The target was a reverse transcriptase domain-containing protein from Leptotrichiaceae.

Target sequence: MLTFTITTSTKLASMSLFQDDLLLGSIDVNVKKTHSVNILNQVKSLFEWTGESIQDVKRVIISKGPGSFTGIRIAMSLIKGIFALEKDVEIFSVSELDAIFYPAKDLASIVVSGIDSRKGKIYYNIHENGVKIKDDTIGNIYTLVEELKNTKKSIVFAGDIAYNYREVIETLDTVKISYHKLLVDSKVFYDMFKDNLAQKEDIASIHPYYLEQSQAEREYKGV

Starting minibinder: MDLLKMFLDAAVALLDVVEEEEKKSGQYPYHSDPDHAAFLRFERRFDELKEEHKEYEAAKKRNQ

Predicted structure:
Amino acid sequence: MLTFTITTSTKLASMSLFQDDLLLGSIDVNVKKTHSVNILNQVKSLFEWTGESIQDVKRVIISKGPGSFTGIRIAMSLIKGIFALEKDVEIFSVSELDAIFYPAKDLASIVVSGIDSRKGKIYYNIHENGVKIKDDTIGNIYTLVEELKNTKKSIVFAGDIAYNYREVIETLDTVKISYHKLLVDSKVFYDMFKDNLAQKEDIASIHPYYLEQSQAEREYKGV
Amino acid sequence: MDLLKMFLDAAVALLDVVEEEEKKSGQYPYHSDPDHAAFLRFERRFDELKEEHKEYEAAKKRNQ
Repeated sequence: MLTFTITTSTKLASMSLFQDDLLLGSIDVNVKKTHSVNILNQVKSLFEWTGESIQDVKRVIISKGPGSFTGIRIAMSLIKGIFALEKDVEIFSVSELDAIFYPAKDLASIVVSGIDSRKGKIYYNIHENGVKIKDDTIGNIYTLVEELKNTKKSIVFAGDIAYNYREVIETLDTVKISYHKLLVDSKVFYDMFKDNLAQKEDIASIHPYYLEQSQAEREYKGV
Repeated sequence: MDLLKMFLDAAVALLDVVEEEEKKSGQYPYHSDPDHAAFLRFERRFDELKEEHKEYEAAKKRNQ
């Protein structure tokens, strides 16, 4: 069974192709200039280099966010366009924050997975011993660090918040920062699917996962 | 009729708006009103093309 995974919800465009559990190939590109126009060429190259056909894809796994909503819209529009005429393709989605959590899940008792939204604003969730104890939400990194200061449990911060706010995070006694290059890798989406951490979607109605009401997001445009 | 090309052209129209917004800001946009509006236009176009394909398939069955 041929599975295609893609994310553009961070600065990294990441895509992969699996035949059953076997990775056939992947493309990960992080460049300074816009590559949104070139993403179709990257998809074509991935199928050409692996010798596979788009018509043979049976499963697609994407990120719904939260994160770069422009990037999430790009990925959604691309999969809708590429697979529009394919009748047997199942679409699955993952939370971007869960995709950050997944490779970090065993590094500490408390895992804070986060995406920076500037000026101390973050999207994050929290897992304790592999169990999500705080659902995907918006918060302030300085408030979160204050809330965690009294715990004796080990803590890891994952995602770009770990680097961007490392100075305040490192004031916690029990904290480690274990990730460098904290970008989402779409190969992880296949493992998450295997672990039943992906949600089945209808290709016609799939839309970005907005944590706030649309009006609140539109009012954020001044950043 | 090349419906796949039409679907891909609709997606490219969104990508063109994103590229223009990046040029204006000097950074890959997190969110912008033009990108959101372009995504909504893509979704309308996608729905139109799906309906056209549905009519094409129905007509094809009638002529077998």

All structures and outcomes here are model predictions, untested by experiment.

## Variant 1: D33→V

The D33→V variant was predicted to bind far less strongly than the starting baseline. Binder D33, in helix 2, had no steady target contact, yet the variant could not be placed reliably. The contacts did not explain the loss.

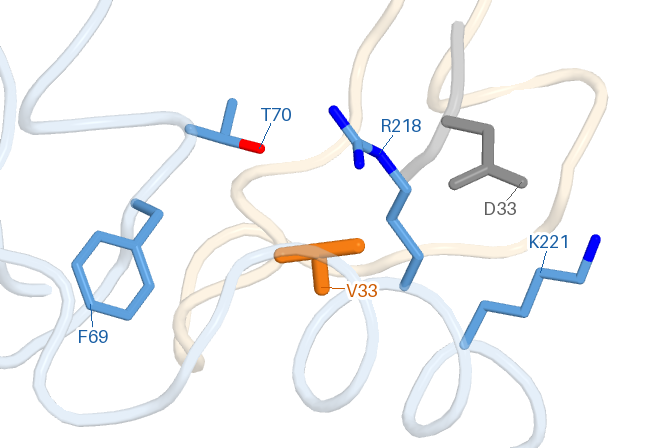
D33→V on the earlier pose near target F69, T70, R218 and K221, with the old side chain gray, the new orange and target residues blue. Throughout, dashed lines are the polar contacts of just the one model drawn; the text counts only contacts that most of the models share.

## Variant 2: L15→S/H36→W

The L15→S/H36→W variant showed much poorer predicted binding. In helix 1, L15 had packed against target S36, V37 and I74; in helix 2, H36 had met target R73. No dependable pose emerged. Lost hydrophobic packing or tryptophan's bulk could have been responsible.

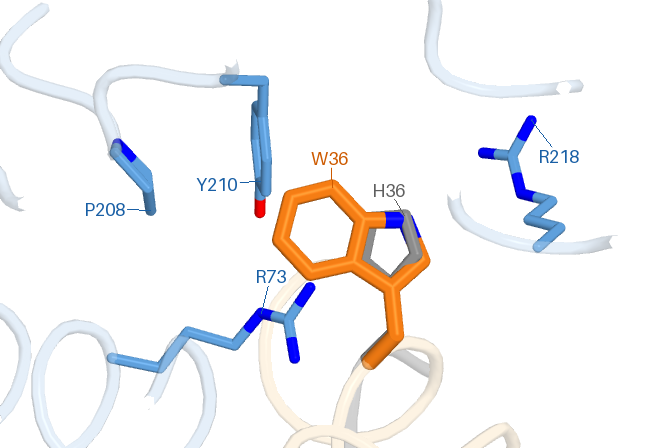
H36→W on the earlier pose near target R73, P208, Y210 and R218.

## Variant 3: Y30→V/H31→Q

When Y30→V/H31→Q entered the baseline's loop, modelled binding weakened sharply. Y30 had formed backbone hydrogen bonds with target F69 and T70, and H31 had hydrogen-bonded to target R73. The variant's placement was uncertain. Branched valine may have distorted the loop, although neither swap was isolated.

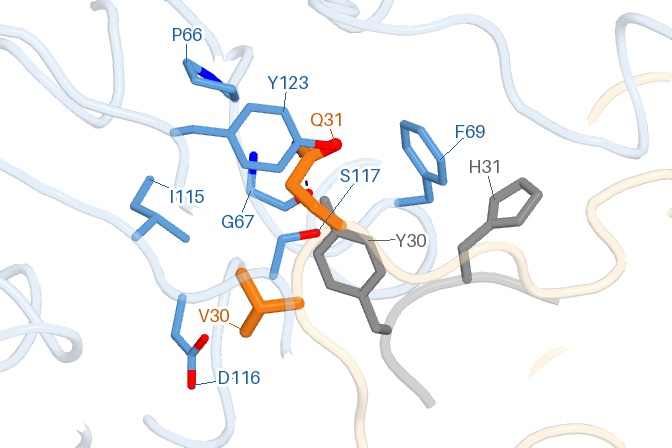
Y30→V/H31→Q with target P66, G67, F69 and D116.

## Variant 4: H31→D/F39→W

Applying H31→D/F39→W yielded a tighter predicted binder, which became the baseline. In the loop, D31 replaced a hydrogen bond to target R73 with a salt bridge and packed against target F69. In helix 2, W39 kept phenylalanine's contacts with target R73 and P208 and added M76 and S77. Charge pairing and a broader ring plausibly both suited this arginine-centred patch.

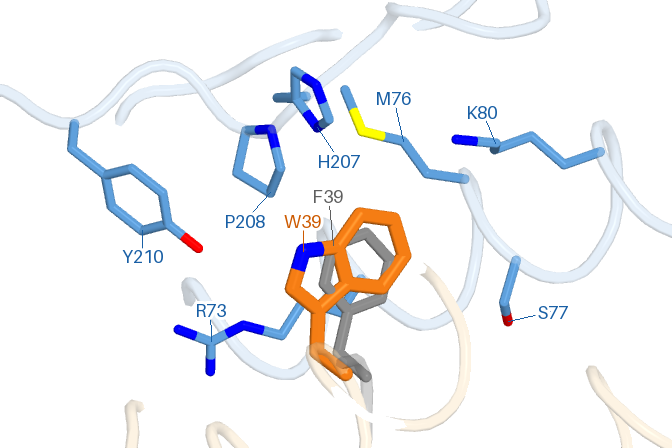
F39→W among target R73, M76, S77 and P208.

## Variant 5: E19→Y/E22→D

The E19→Y/E22→D variant was expected to bind far less strongly. In helix 1, Y19 rested against target H35 and S36, where glutamate had made little contact. D22, however, lost E22's packing against target K33 and T34 and its hydrogen bond to the T34 backbone. Aspartate, one carbon shorter, may have been unable to reach.

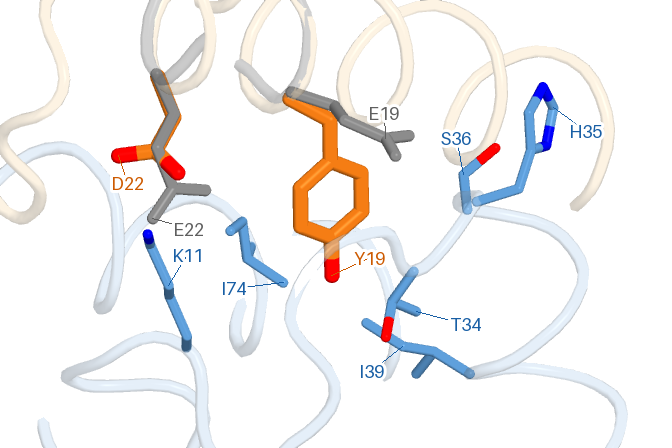
E19→Y/E22→D near target T34, H35 and S36, with the old binder laid onto the new pose.

## Variant 6: F7→M

The F7→M variant showed much poorer computed binding. The F7 ring, in helix 1, had covered target G81, A84 and L85, and methionine gave no reliable complex. Hydrophobicity alone seemed insufficient; a flexible, unbranched chain may have fitted this surface poorly.

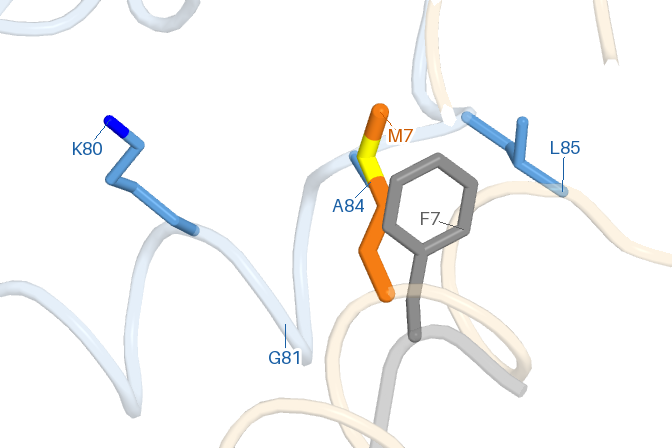
F7→M on the earlier pose beside target G81, A84 and L85.

## Variant 7: L15→P

When L15→P was introduced, predicted binding fell steeply. L15 had lain against target S36, I74 and L78, and the variant had no well-defined pose. Proline lacks a backbone amide hydrogen, so it probably disturbed helix 1 besides removing leucine's packing.

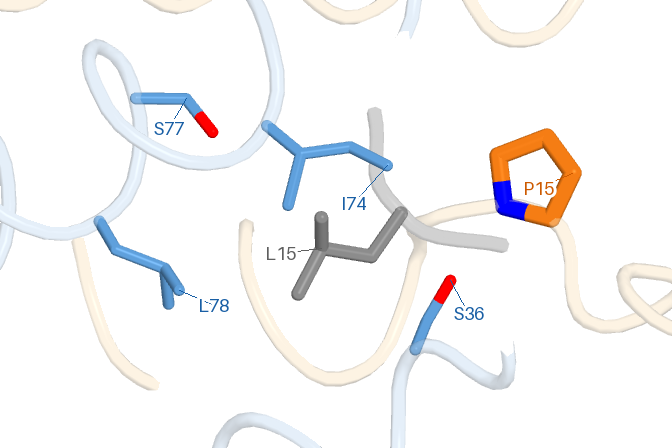
L15→P on the earlier pose beside target S36, I74 and L78.

## Variant 8: L8→E/L14→V

L8→E/L14→V, applied to helix 1, yielded a far looser predicted binder. L8 had contacted target I82, and L14 target I74 and S77. The variant could not be positioned with confidence. A charge beside isoleucine, or valine's shorter reach and weaker helix preference, might explain this.

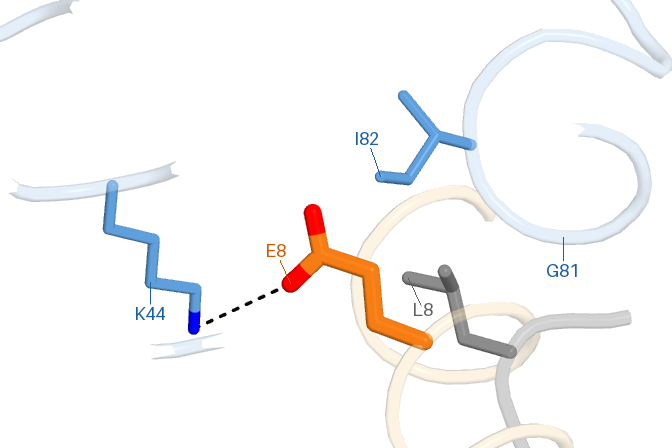
L8→E with target K44, G81 and I82.

## Variant 9: P29→G

The P29→G variant was predicted to bind more strongly and became the baseline. Glycine kept the loop's backbone hydrogen bond to target S68 but gave up proline's packing against T70. Binder D31 gained a hydrogen bond to target S214, while binder Y30 lost its backbone pairing with target F69 and T70. Added flexibility perhaps let the loop settle more favorably.

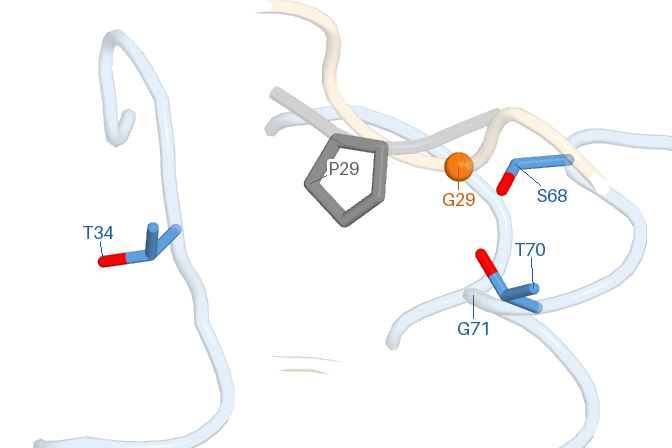
P29→G near target S68, T70 and G71.

## Variant 10: L3→F

The L3→F variant showed better modelled binding and was carried forward. Both side chains, near the start of helix 1, only grazed target L85, so the contacts left the gain unexplained.

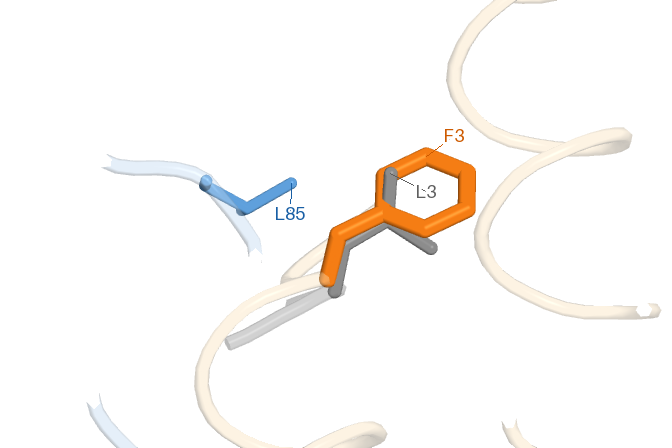
L3→F beside target L85.

## Variant 11: V18→L

When V18→L was introduced into the baseline, predicted binding weakened. Valine, in helix 1, had nestled against target S36, T70 and I74; leucine retained only T70. Despite new hydrogen bonds elsewhere, the longer side chain apparently fitted less well.

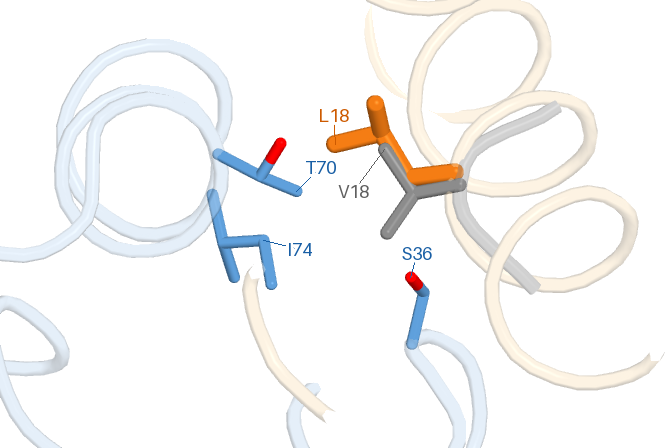
V18→L among target S36, T70 and I74.

## Variant 12: H36→D

H36→D, applied to helix 2, yielded a far looser binder in the model. Histidine had rested against target A216 and E217. Aspartate formed a salt bridge with target R73 and hydrogen bonds to Y210 and S214, but sat near the target's negative E217. Binder D31 also lost its own bridge to R73. Repulsion and competition for one arginine probably outweighed the new bonds.

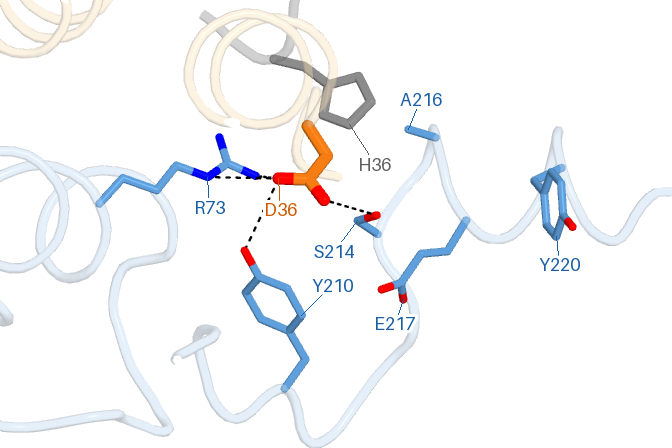
H36→D among target R73, Y210, S214 and E217.

## Variant 13: L4→R/K50→M

The L4→R/K50→M variant was expected to bind more strongly, and both swaps were kept. In helix 1, L4 had scarcely reached the target, whereas R4 formed a salt bridge with target E86. In helix 2, M50 lost lysine's hydrogen bond to the target A84 backbone and made only glancing contact. The new bridge seemed the likelier cause, though it was not tested separately.

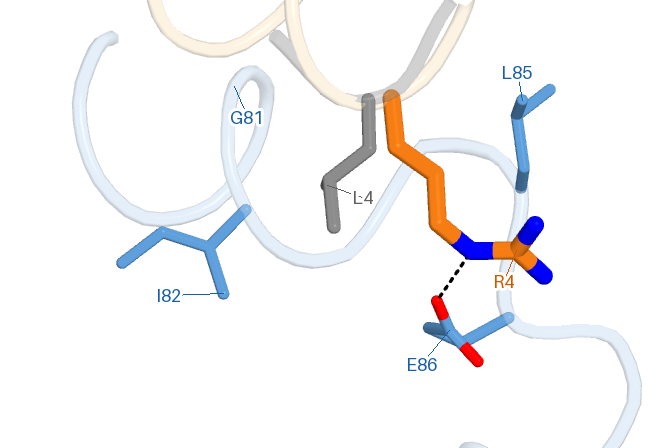
L4→R near target L85 and E86.

## Variant 14: F3→Y/L8→Q

The F3→Y/L8→Q variant showed essentially unchanged predicted binding, so the baseline stood. Y3, like F3, merely brushed target L85. L8 by now only skimmed target G81 and I82, and Q8 skimmed G81. Such lightly engaged helix 1 positions apparently tolerated neutral polar groups.

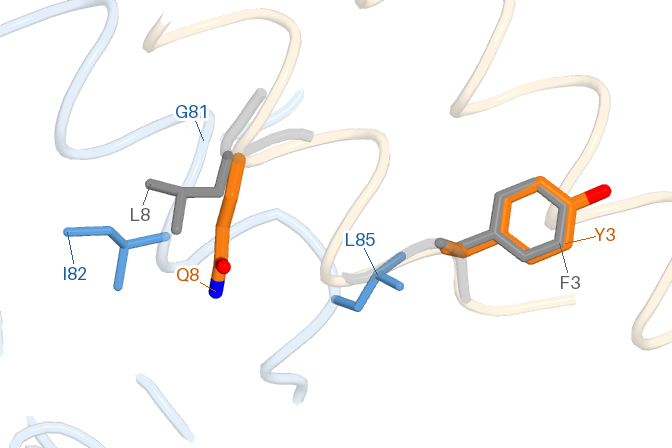
F3→Y/L8→Q near target G81, I82 and L85.

## Variant 15: L8→F/L14→F

When L8→F/L14→F was introduced, computed binding improved, giving a new baseline. F8 packed against target L40 and I82 and formed a backbone hydrogen bond with G81. F14 kept leucine's contact with target R73 and added S77. The larger rings probably filled space along helix 1, but their individual contributions remained unknown.

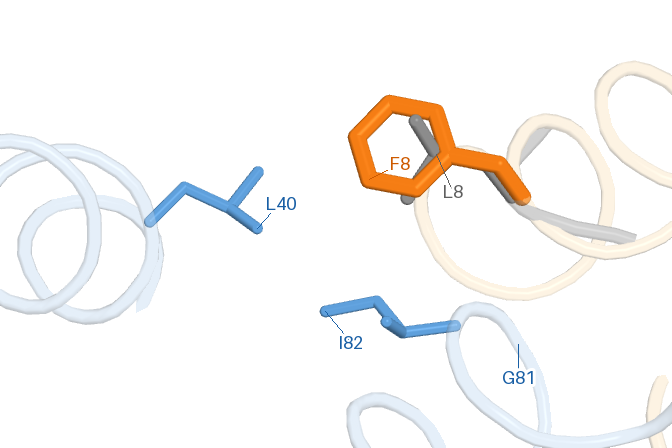
L8→F among target L40, G81 and I82.

## Variant 16: F7→L/D31→E

Applying F7→L/D31→E yielded a binder predicted to roughly match the baseline, and neither swap was kept. L7 retained target L85 but lost G81 and A84. E31 preserved aspartate's contacts with target F69, R73 and S214 and added A216. Both swaps may have been tolerated, or their effects may have cancelled.

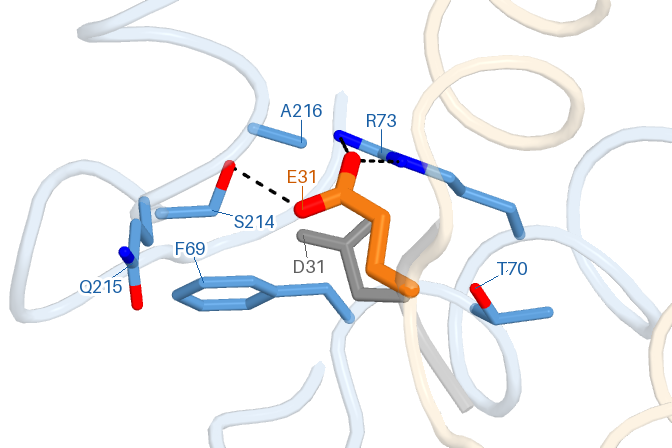
D31→E among target F69, R73, S214 and A216.

## The best design and the target's preferences

Variant 15 was best overall, with far stronger predicted binding than the start and a confidently modelled interface. It carried L3→F/L4→R/L8→F/L14→F/P29→G/H31→D/F39→W/K50→M.

Final sequence: MDFRKMFFDAAVAFLDVVEEEEKKSGQYGYDSDPDHAAWLRFERRFDELMEEHKEYEAAKKRNQ

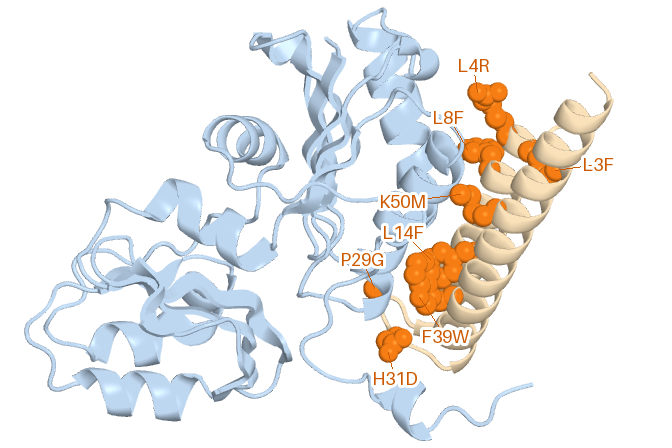
The final complex, with the target pale blue, the binder pale orange and side chains changed from the start as orange spheres.

The predictions favored a hydrophobic helix 1 face against the target helix spanning T70 to A84: rings at binder positions 8 and 14, phenylalanine or possibly leucine at 7, leucine at 15 and compact valine at 18. They also favored a ring at 3, glycine at 29 and a broad ring at 39. The preferred charges were an acid at 31 for target R73 and arginine at 4 for target E86.

On the binder, they argued against methionine at 7, proline at 15, leucine at 18, valine at 33 and aspartate at 36. Paired swaps warned, less decisively, against an acid at 8, shorter side chains at 14, 15 or 22, valine at 30 and tryptophan at 36.